Reading the interface of a minibinder against a TIGR04076 family protein

The binder covers a largely nonpolar helix on its target, a TIGR04076 family protein, along with neighbouring loops and the ends of the chain. It is an 87-residue minibinder built from three helices.

Target sequence: MKKVKITVMRKACYEDLISKYENPIEHACDVEEGKVYIANGWNRPENFCESAWSTISPFVLALSCGGEDIYDGWMKNKKSAMISCNDGFRPVSFLIEAIDK

Starting binder sequence: SLLEIALFAGYSRRQQEGLVKMFSIAVKNAKIDFKEEIAEAKEQYKNGEISEEEAIQNIKDLIELYTEAIASLKKYIAAIKILLAMQ

Predicted complex (target, then binder):
Amino acid sequence: MKKVKITVMRKACYEDLISKYENPIEHACDVEEGKVYIANGWNRPENFCESAWSTISPFVLALSCGGEDIYDGWMKNKKSAMISCNDGFRPVSFLIEAIDK
Amino acid sequence: SLLEIALFAGYSRRQQEGLVKMFSIAVKNAKIDFKEEIAEAKEQYKNGEISEEEAIQNIKDLIELYTEAIASLKKYIAAIKILLAMQ
């Protein structure tokens, strides 16, 4: 089974939406751009956000099993995907790449 | 199940068709990889690289890993096929 590299590529922050619609919060997601996680099969990496994992884990599993060409030519690298978490105020984009064991 | 259906309900028909194809390729490749990894564990035992106990445990771990992975991929395929049939 292939290992899968998950890279935090971009954090967005929609300050206008937050200021208008969100109540004050004590803790926002603190993941840093450039952070790398290694997944073995579908097992969630230590400290990886559970909400983001629910979104990306089917593609992580498929890539670890030799799946490729998600959406028929979507990615320049056929053994990869770009998937975001579900946060509407502060979405995080993850690059997901199959790598050798 | 309803959970897997919910995961894919927001995708377009074109995306859902592509996902069925991709997940089906992953099932096929998982079965090939499973056979290769089992053969590798047996060879490591024959070559004295691992003990008999280690080889047996590695094979048990591989069986569990690939059984769960293939079952999950098949659940995704089944869920997406239900969605495609509803259109």

All structures and mutation effects here are inferred from computer predictions, not measured. Each design is made from, and compared with, the best one so far, called the working design.

1. Problem: Is the A79S design predicted to retain less affinity than the starting design? Solution: No, it is predicted to retain about the same. On binder helix 3, neither Ala79 nor Ser79 keeps a steady contact with the target, so the added hydroxyl presumably has no partner there. The start remains the working design.

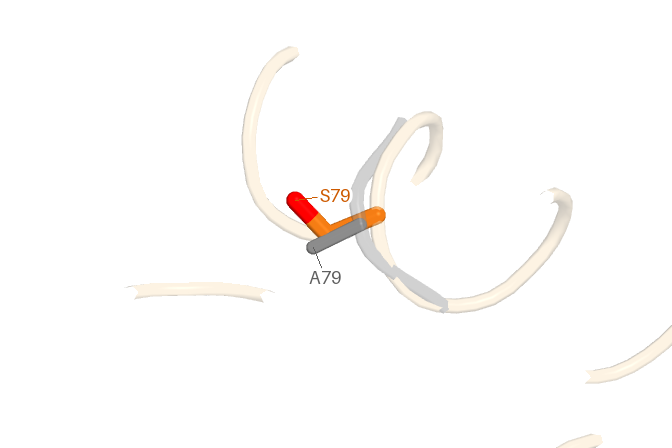
A79S is shown with the old side chain in gray and the new in orange; target residues, blue in other close-ups, are too distant to be drawn. Here and below, any dashes link polar atoms that lie close in one sampled model; the text counts only contacts that most of the models share.

2. Problem: Is S72Q predicted to improve on the working design? Solution: Yes, it is a predicted improvement. Ser72, on binder helix 3, rests against target Trp42, while Gln72 reaches both Trp42 and Leu61. A side chain larger than serine probably covers this patch better, even though binder Glu68 loses its own contact with Trp42. S72Q is carried forward.

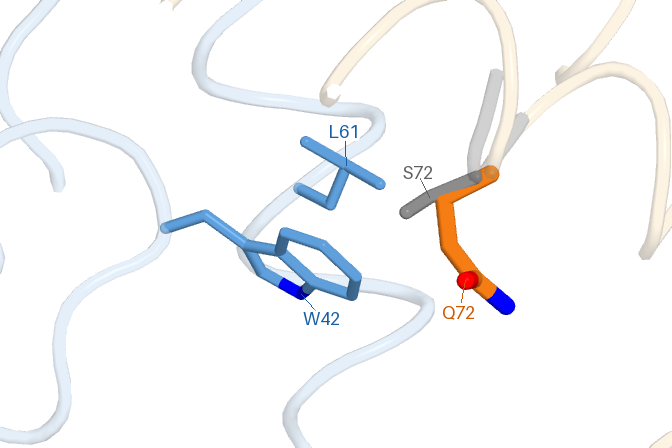
S72Q is shown beside target Trp42 and Leu61.

3. Problem: Will L7V with L73K let the binder engage the target more strongly? Solution: No, it is predicted to engage far less strongly. Binder Leu7, on helix 1, only grazes target Ser54 and Pro58, whereas Leu73, on helix 3, nestles against target Leu61, Ala62 and Cys65. The mutant cannot be placed reliably on the target. Burying a charged lysine in that nonpolar patch is the likelier cause, but the mutations are not tested separately. Both are dropped.

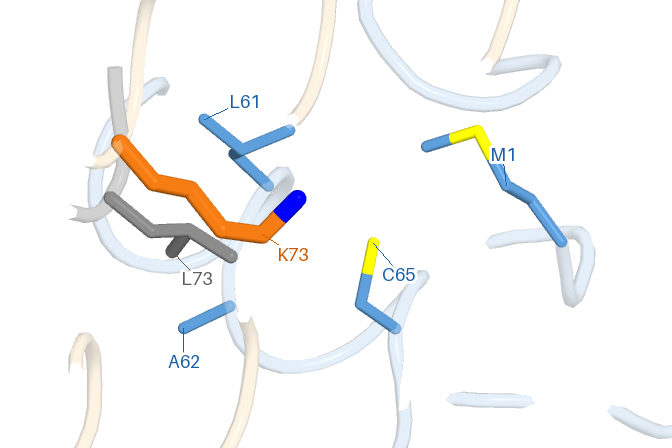
L73K is shown with target Met1, Leu61, Ala62 and Cys65.

4. Problem: Does the A30M design retain less predicted affinity than the working design? Solution: Yes, it is computed to retain less. Ala30, on binder helix 2, touches target Cys65, and their backbones share a hydrogen bond. Met30 touches target Met1 and Cys65 but loses that bond. Also lost are binder Asp33's salt bridge to Lys2, binder Glu37's hydrogen bond to Met1 and binder Tyr11's contact with Tyr71. The extra bulk may wedge the chains apart, and Ala30 stays.

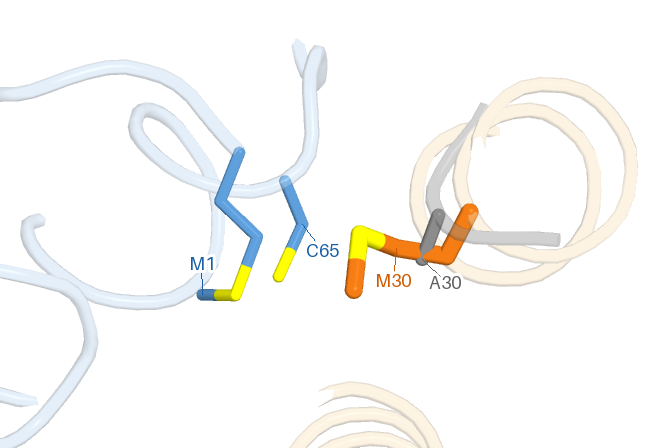
A30M is shown beside target Met1 and Cys65.

5. Problem: Is Y76V expected to be an improvement on the working design? Solution: No, the prediction is a large step backward. Tyr76, on binder helix 3, lies against target Pro58, which Val76 hardly reaches. Aromatic rings stack well on proline, and a short, branched side chain is probably a poor substitute. Elsewhere, binder Phe8 gains contact with target Phe59, and binder Asp33 loses its salt bridge. Tyr76 stays.

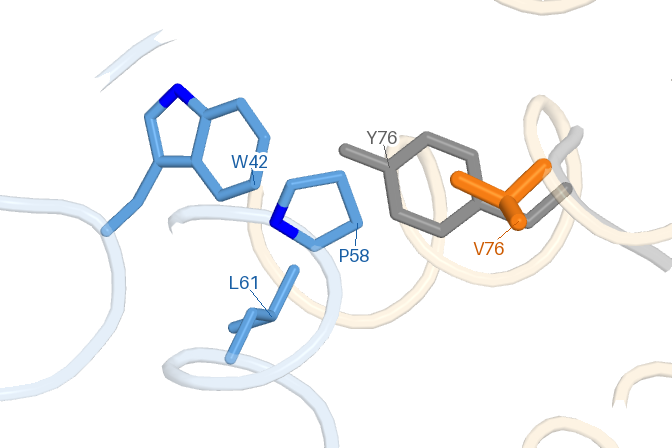
Y76V is shown with target Trp42, Pro58 and Leu61.

6. Problem: Will Q72W strengthen the binder's hold on the target? Solution: No, the modelled hold is about as strong. Binder Trp72 keeps the contact with target Trp42 but gives up Leu61, while binder Glu68 returns to Trp42. This suggests that the Leu61 contact is not essential at this position and that quite different larger side chains can serve. Gln72 stays.

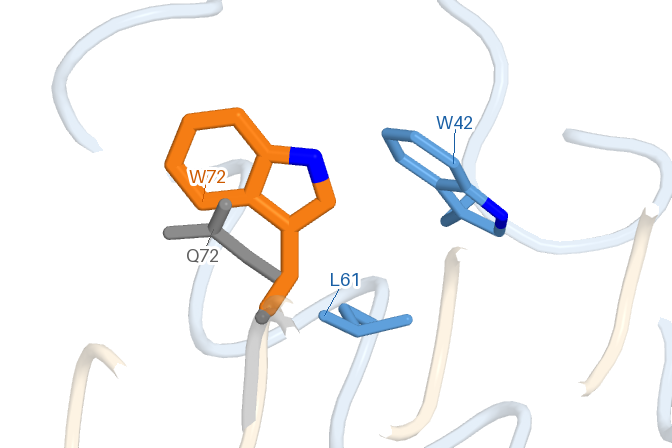
Q72W is shown next to target Trp42 and Leu61.

7. Problem: Does the design with A30G and D33M retain less affinity than the working design? Solution: No, it is predicted to hold more. On binder helix 2, Gly30 gives up alanine's side-chain contact with target Cys65 but preserves the backbone hydrogen bond. One turn along, Met33 trades aspartate's salt bridge with target Lys2 for packing against Met1, Lys2 and Cys65. A close backbone approach and broader nonpolar contact may both help, though neither mutation can be credited alone. Both are carried forward.

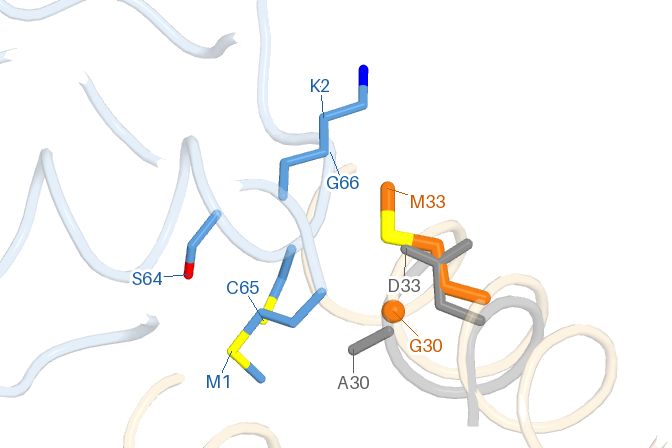
A30G and D33M are shown with target Met1, Lys2, Ser64, Cys65 and Gly66.

8. Problem: Is L7A predicted to improve on the working design? Solution: No, the two are predicted to be roughly equal. Binder Leu7 only brushes target Ser54 and Pro58, and Ala7 has no lasting contact, so little seems to be lost. This tolerance supports, without proving, the idea that L73K caused the drop in design 3. Leu7 stays.

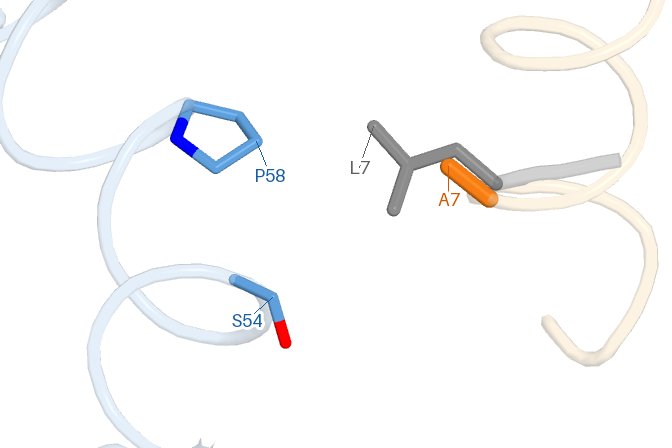
L7A is shown near target Ser54 and Pro58.

9. Problem: Will A69I let the binder engage the target more strongly? Solution: No, less strongly, according to the prediction. Ala69, on binder helix 3, sits against target Trp42, while Ile69 meets target Met1 and Leu61 instead. The branched side chain may be too bulky for the space beside Trp42, so added nonpolar surface need not mean a better fit. Ala69 stays.

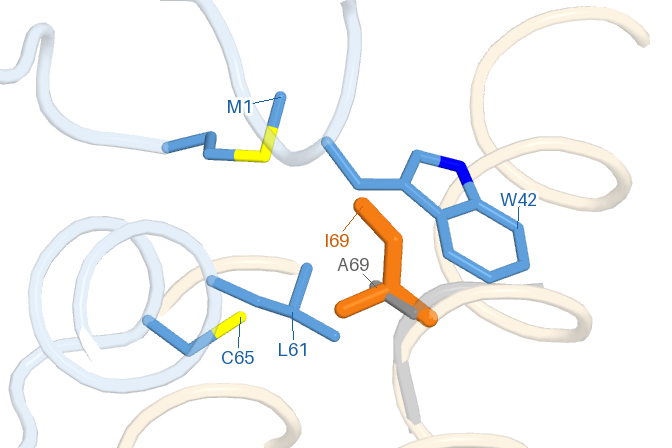
A69I is shown among target Met1, Trp42, Leu61 and Cys65.

10. Problem: Does the L65W design retain less affinity than the working design? Solution: No, its computed affinity is about the same. Leu65, on binder helix 3, contacts target Met1, and Trp65 extends this to Gly41, Ser64 and Cys65. Binder Met33 meanwhile loses touch with target Lys2. The changes may offset each other, but the contacts do not settle why the wider reach brings no gain. Leu65 stays.

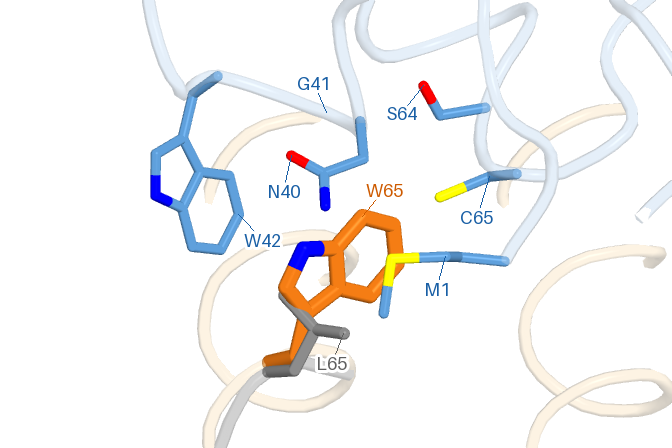
L65W is shown with target Met1, Gly41, Trp42, Ser64 and Cys65.

11. Problem: Is E68R expected to improve on the working design? Solution: No, the prediction is roughly equal. In the working design, Glu68 on binder helix 3 leans on target Trp42, and Arg68 does likewise. Since reversing the charge matters so little, the contact probably uses the hydrocarbon stretch that both side chains have. Glu68 stays.

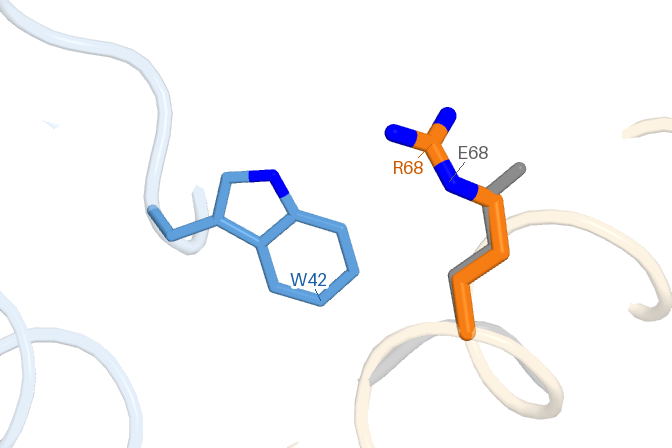
E68R is shown beside target Trp42.

12. Problem: Will N29T make the binder engage the target more strongly? Solution: No, it is modelled to engage about as strongly. Asn29, on binder helix 2, touches target Gly66 and hydrogen-bonds to its backbone. Thr29 still touches Gly66 but bonds to the backbone of target Cys65, so one small polar side chain apparently stands in for another. Asn29 stays.

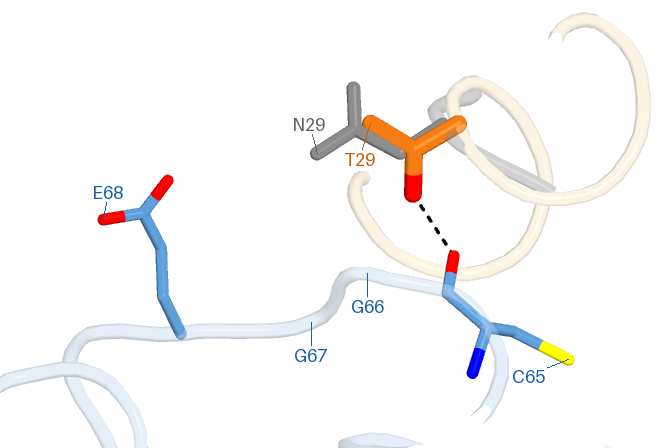
N29T is shown with target Cys65, Gly66, Gly67 and Glu68.

13. Problem: Does the design with M22N and A69W retain less affinity than the working design? Solution: Yes, it is predicted to retain far less. Met22, on binder helix 2, lies against target Phe59, Ala62 and Ile70, and binder Ala69 against target Trp42. No dependable arrangement of the mutant complex emerges. Asparagine may be too short and polar for its patch, and tryptophan too large where isoleucine already fares poorly, but their shares of the loss are unknown. Neither is kept.

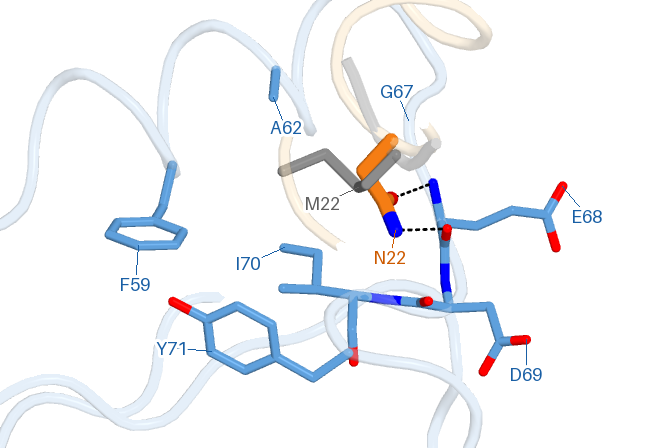
M22N is shown with target residues including Phe59, Ala62, Ile70 and Tyr71.

14. Problem: Is M22F predicted to be an improvement on the working design? Solution: Yes, the prediction improves. Binder Phe22 keeps methionine's contacts with target Phe59, Ala62 and Ile70 and adds target Leu63, Gly67 and Glu68. Binder Leu19 also gains target Ile70, while binder Met33 loses Lys2. The broad, rigid ring probably fills the space between the target's helix and loop more completely. M22F is carried forward.

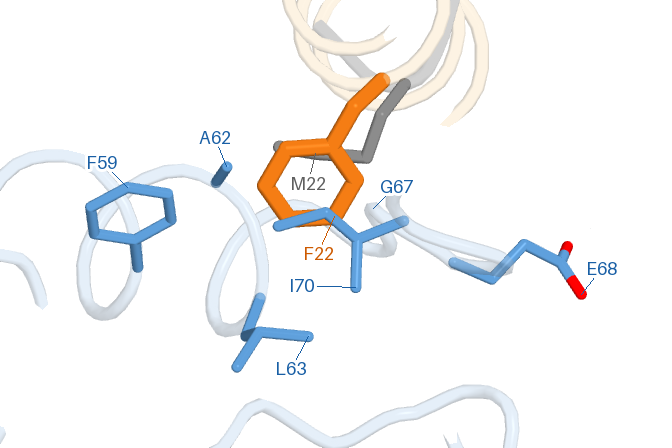
M22F is shown among target Phe59, Ala62, Leu63, Gly67, Glu68 and Ile70.

15. Problem: Will G30L let the binder grip the target more strongly? Solution: No, the predicted grip is weaker. Binder Leu30 keeps glycine's backbone hydrogen bond with target Cys65 and adds side-chain contact with Met1 and Cys65. Binder Met33 loses its contact with Met1, although binder Ala69 gains one. As with A30M, a large residue here appears to disturb neighbouring interactions. Gly30 stays.

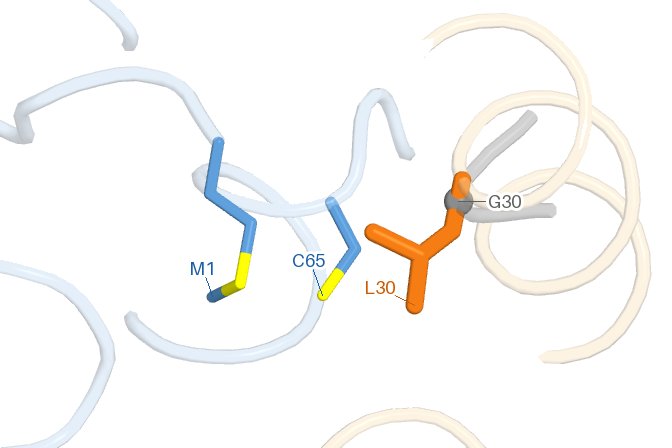
G30L is shown next to target Met1 and Cys65.

16. Problem: Does the E40K design retain less affinity than the working design? Solution: No, it is expected to retain about the same. Neither Glu40 nor Lys40, on binder helix 2, makes a persistent target contact, which probably explains why the charge matters little. Binder Met33 shifts from target Met1 to Lys2 with no evident net cost. Glu40 stays.

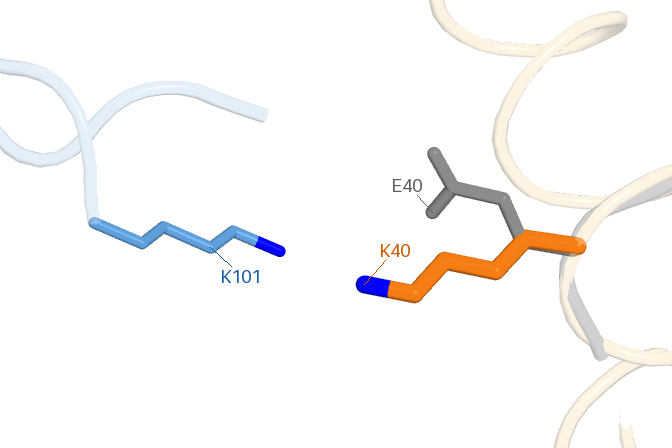
E40K is shown with target Lys101.

17. Problem: Is L7R predicted to improve on the working design? Solution: No, they come out roughly equal in the prediction. Where binder Leu7 skims target Ser54 and Pro58, Arg7 hydrogen-bonds to the Ser54 backbone and lies along Pro58. At the rim of an interface, such a bond may only repay the cost of displacing water and restraining a flexible side chain. Leu7 stays.

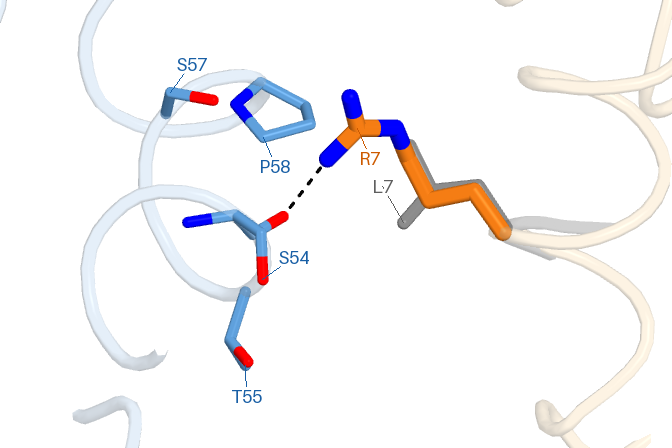
L7R is shown near target Ser54, Thr55, Ser57 and Pro58.

18. Problem: Will L65P with Y76E let the binder engage the target more strongly? Solution: No, it is predicted to engage far less strongly. Binder Leu65 and Tyr76 cover target Met1 and Pro58 respectively, but the mutant's placement is too uncertain to give new contacts. Proline may disrupt helix 3, and glutamate puts a charge where a ring met nonpolar surface. Either or both could be responsible, and neither is kept.

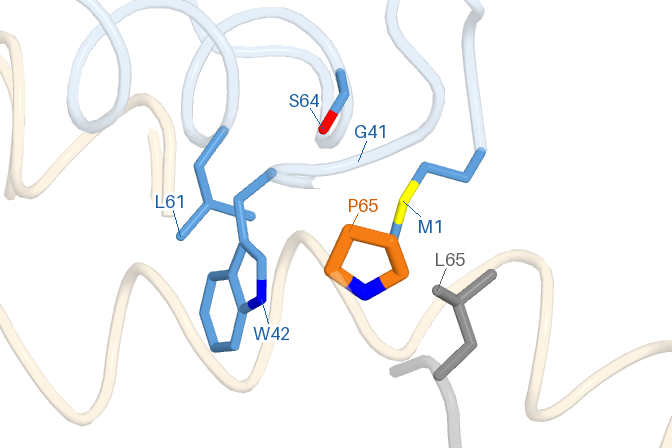
L65P is laid onto the earlier design's pose, with target Met1, Gly41, Trp42, Leu61 and Ser64.

The best design overall is design 14, which carries M22F, A30G, D33M and S72Q and is predicted to be far better than the start.

Final binder sequence: SLLEIALFAGYSRRQQEGLVKFFSIAVKNGKIMFKEEIAEAKEQYKNGEISEEEAIQNIKDLIELYTEAIAQLKKYIAAIKILLAMQ

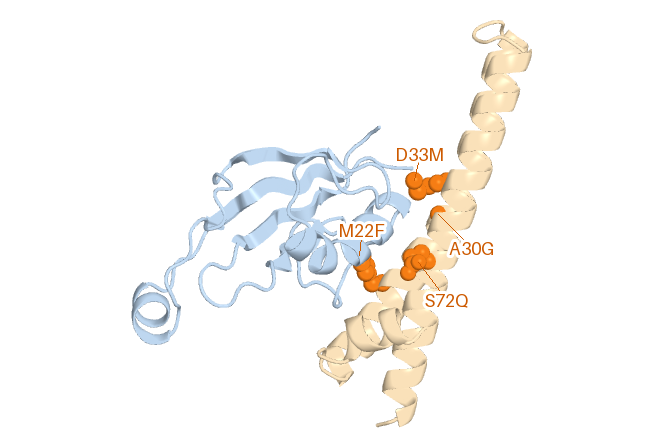
The final complex is shown with the target in pale blue, the binder in pale orange and the side chains that differ from the start as orange spheres.

Against this target, the predictions favor well-fitted nonpolar cover of the helix running through Pro58 to Cys65. On the binder, that means phenylalanine at position 22, reaching into the adjoining loop, tyrosine at 76 against target Pro58, and probably leucine at 73. Binder Phe8, Leu19, Phe23 and Ala26 complete this face in the confidently modelled complex, although they are not varied here.

Around that core, the predictions favor something larger than serine at binder position 72, such as glutamine or tryptophan, beside target Trp42. They also favor Gly30 paired with Met33 near target Met1 and Cys65. Asparagine or threonine at binder position 29 can bond to the target backbone, and leucine or tryptophan at 65 can cover Met1. Binder positions 7, 40, 68 and 79 tolerate the single mutations tried.

The predictions argue against bulky side chains at binder positions 30 and 69, and against replacing the ring at 76 with a short side chain. Less certainly, because the evidence comes from paired mutations, they also disfavor a charge at 73 or 76, a small polar residue at 22 and proline within helix 3.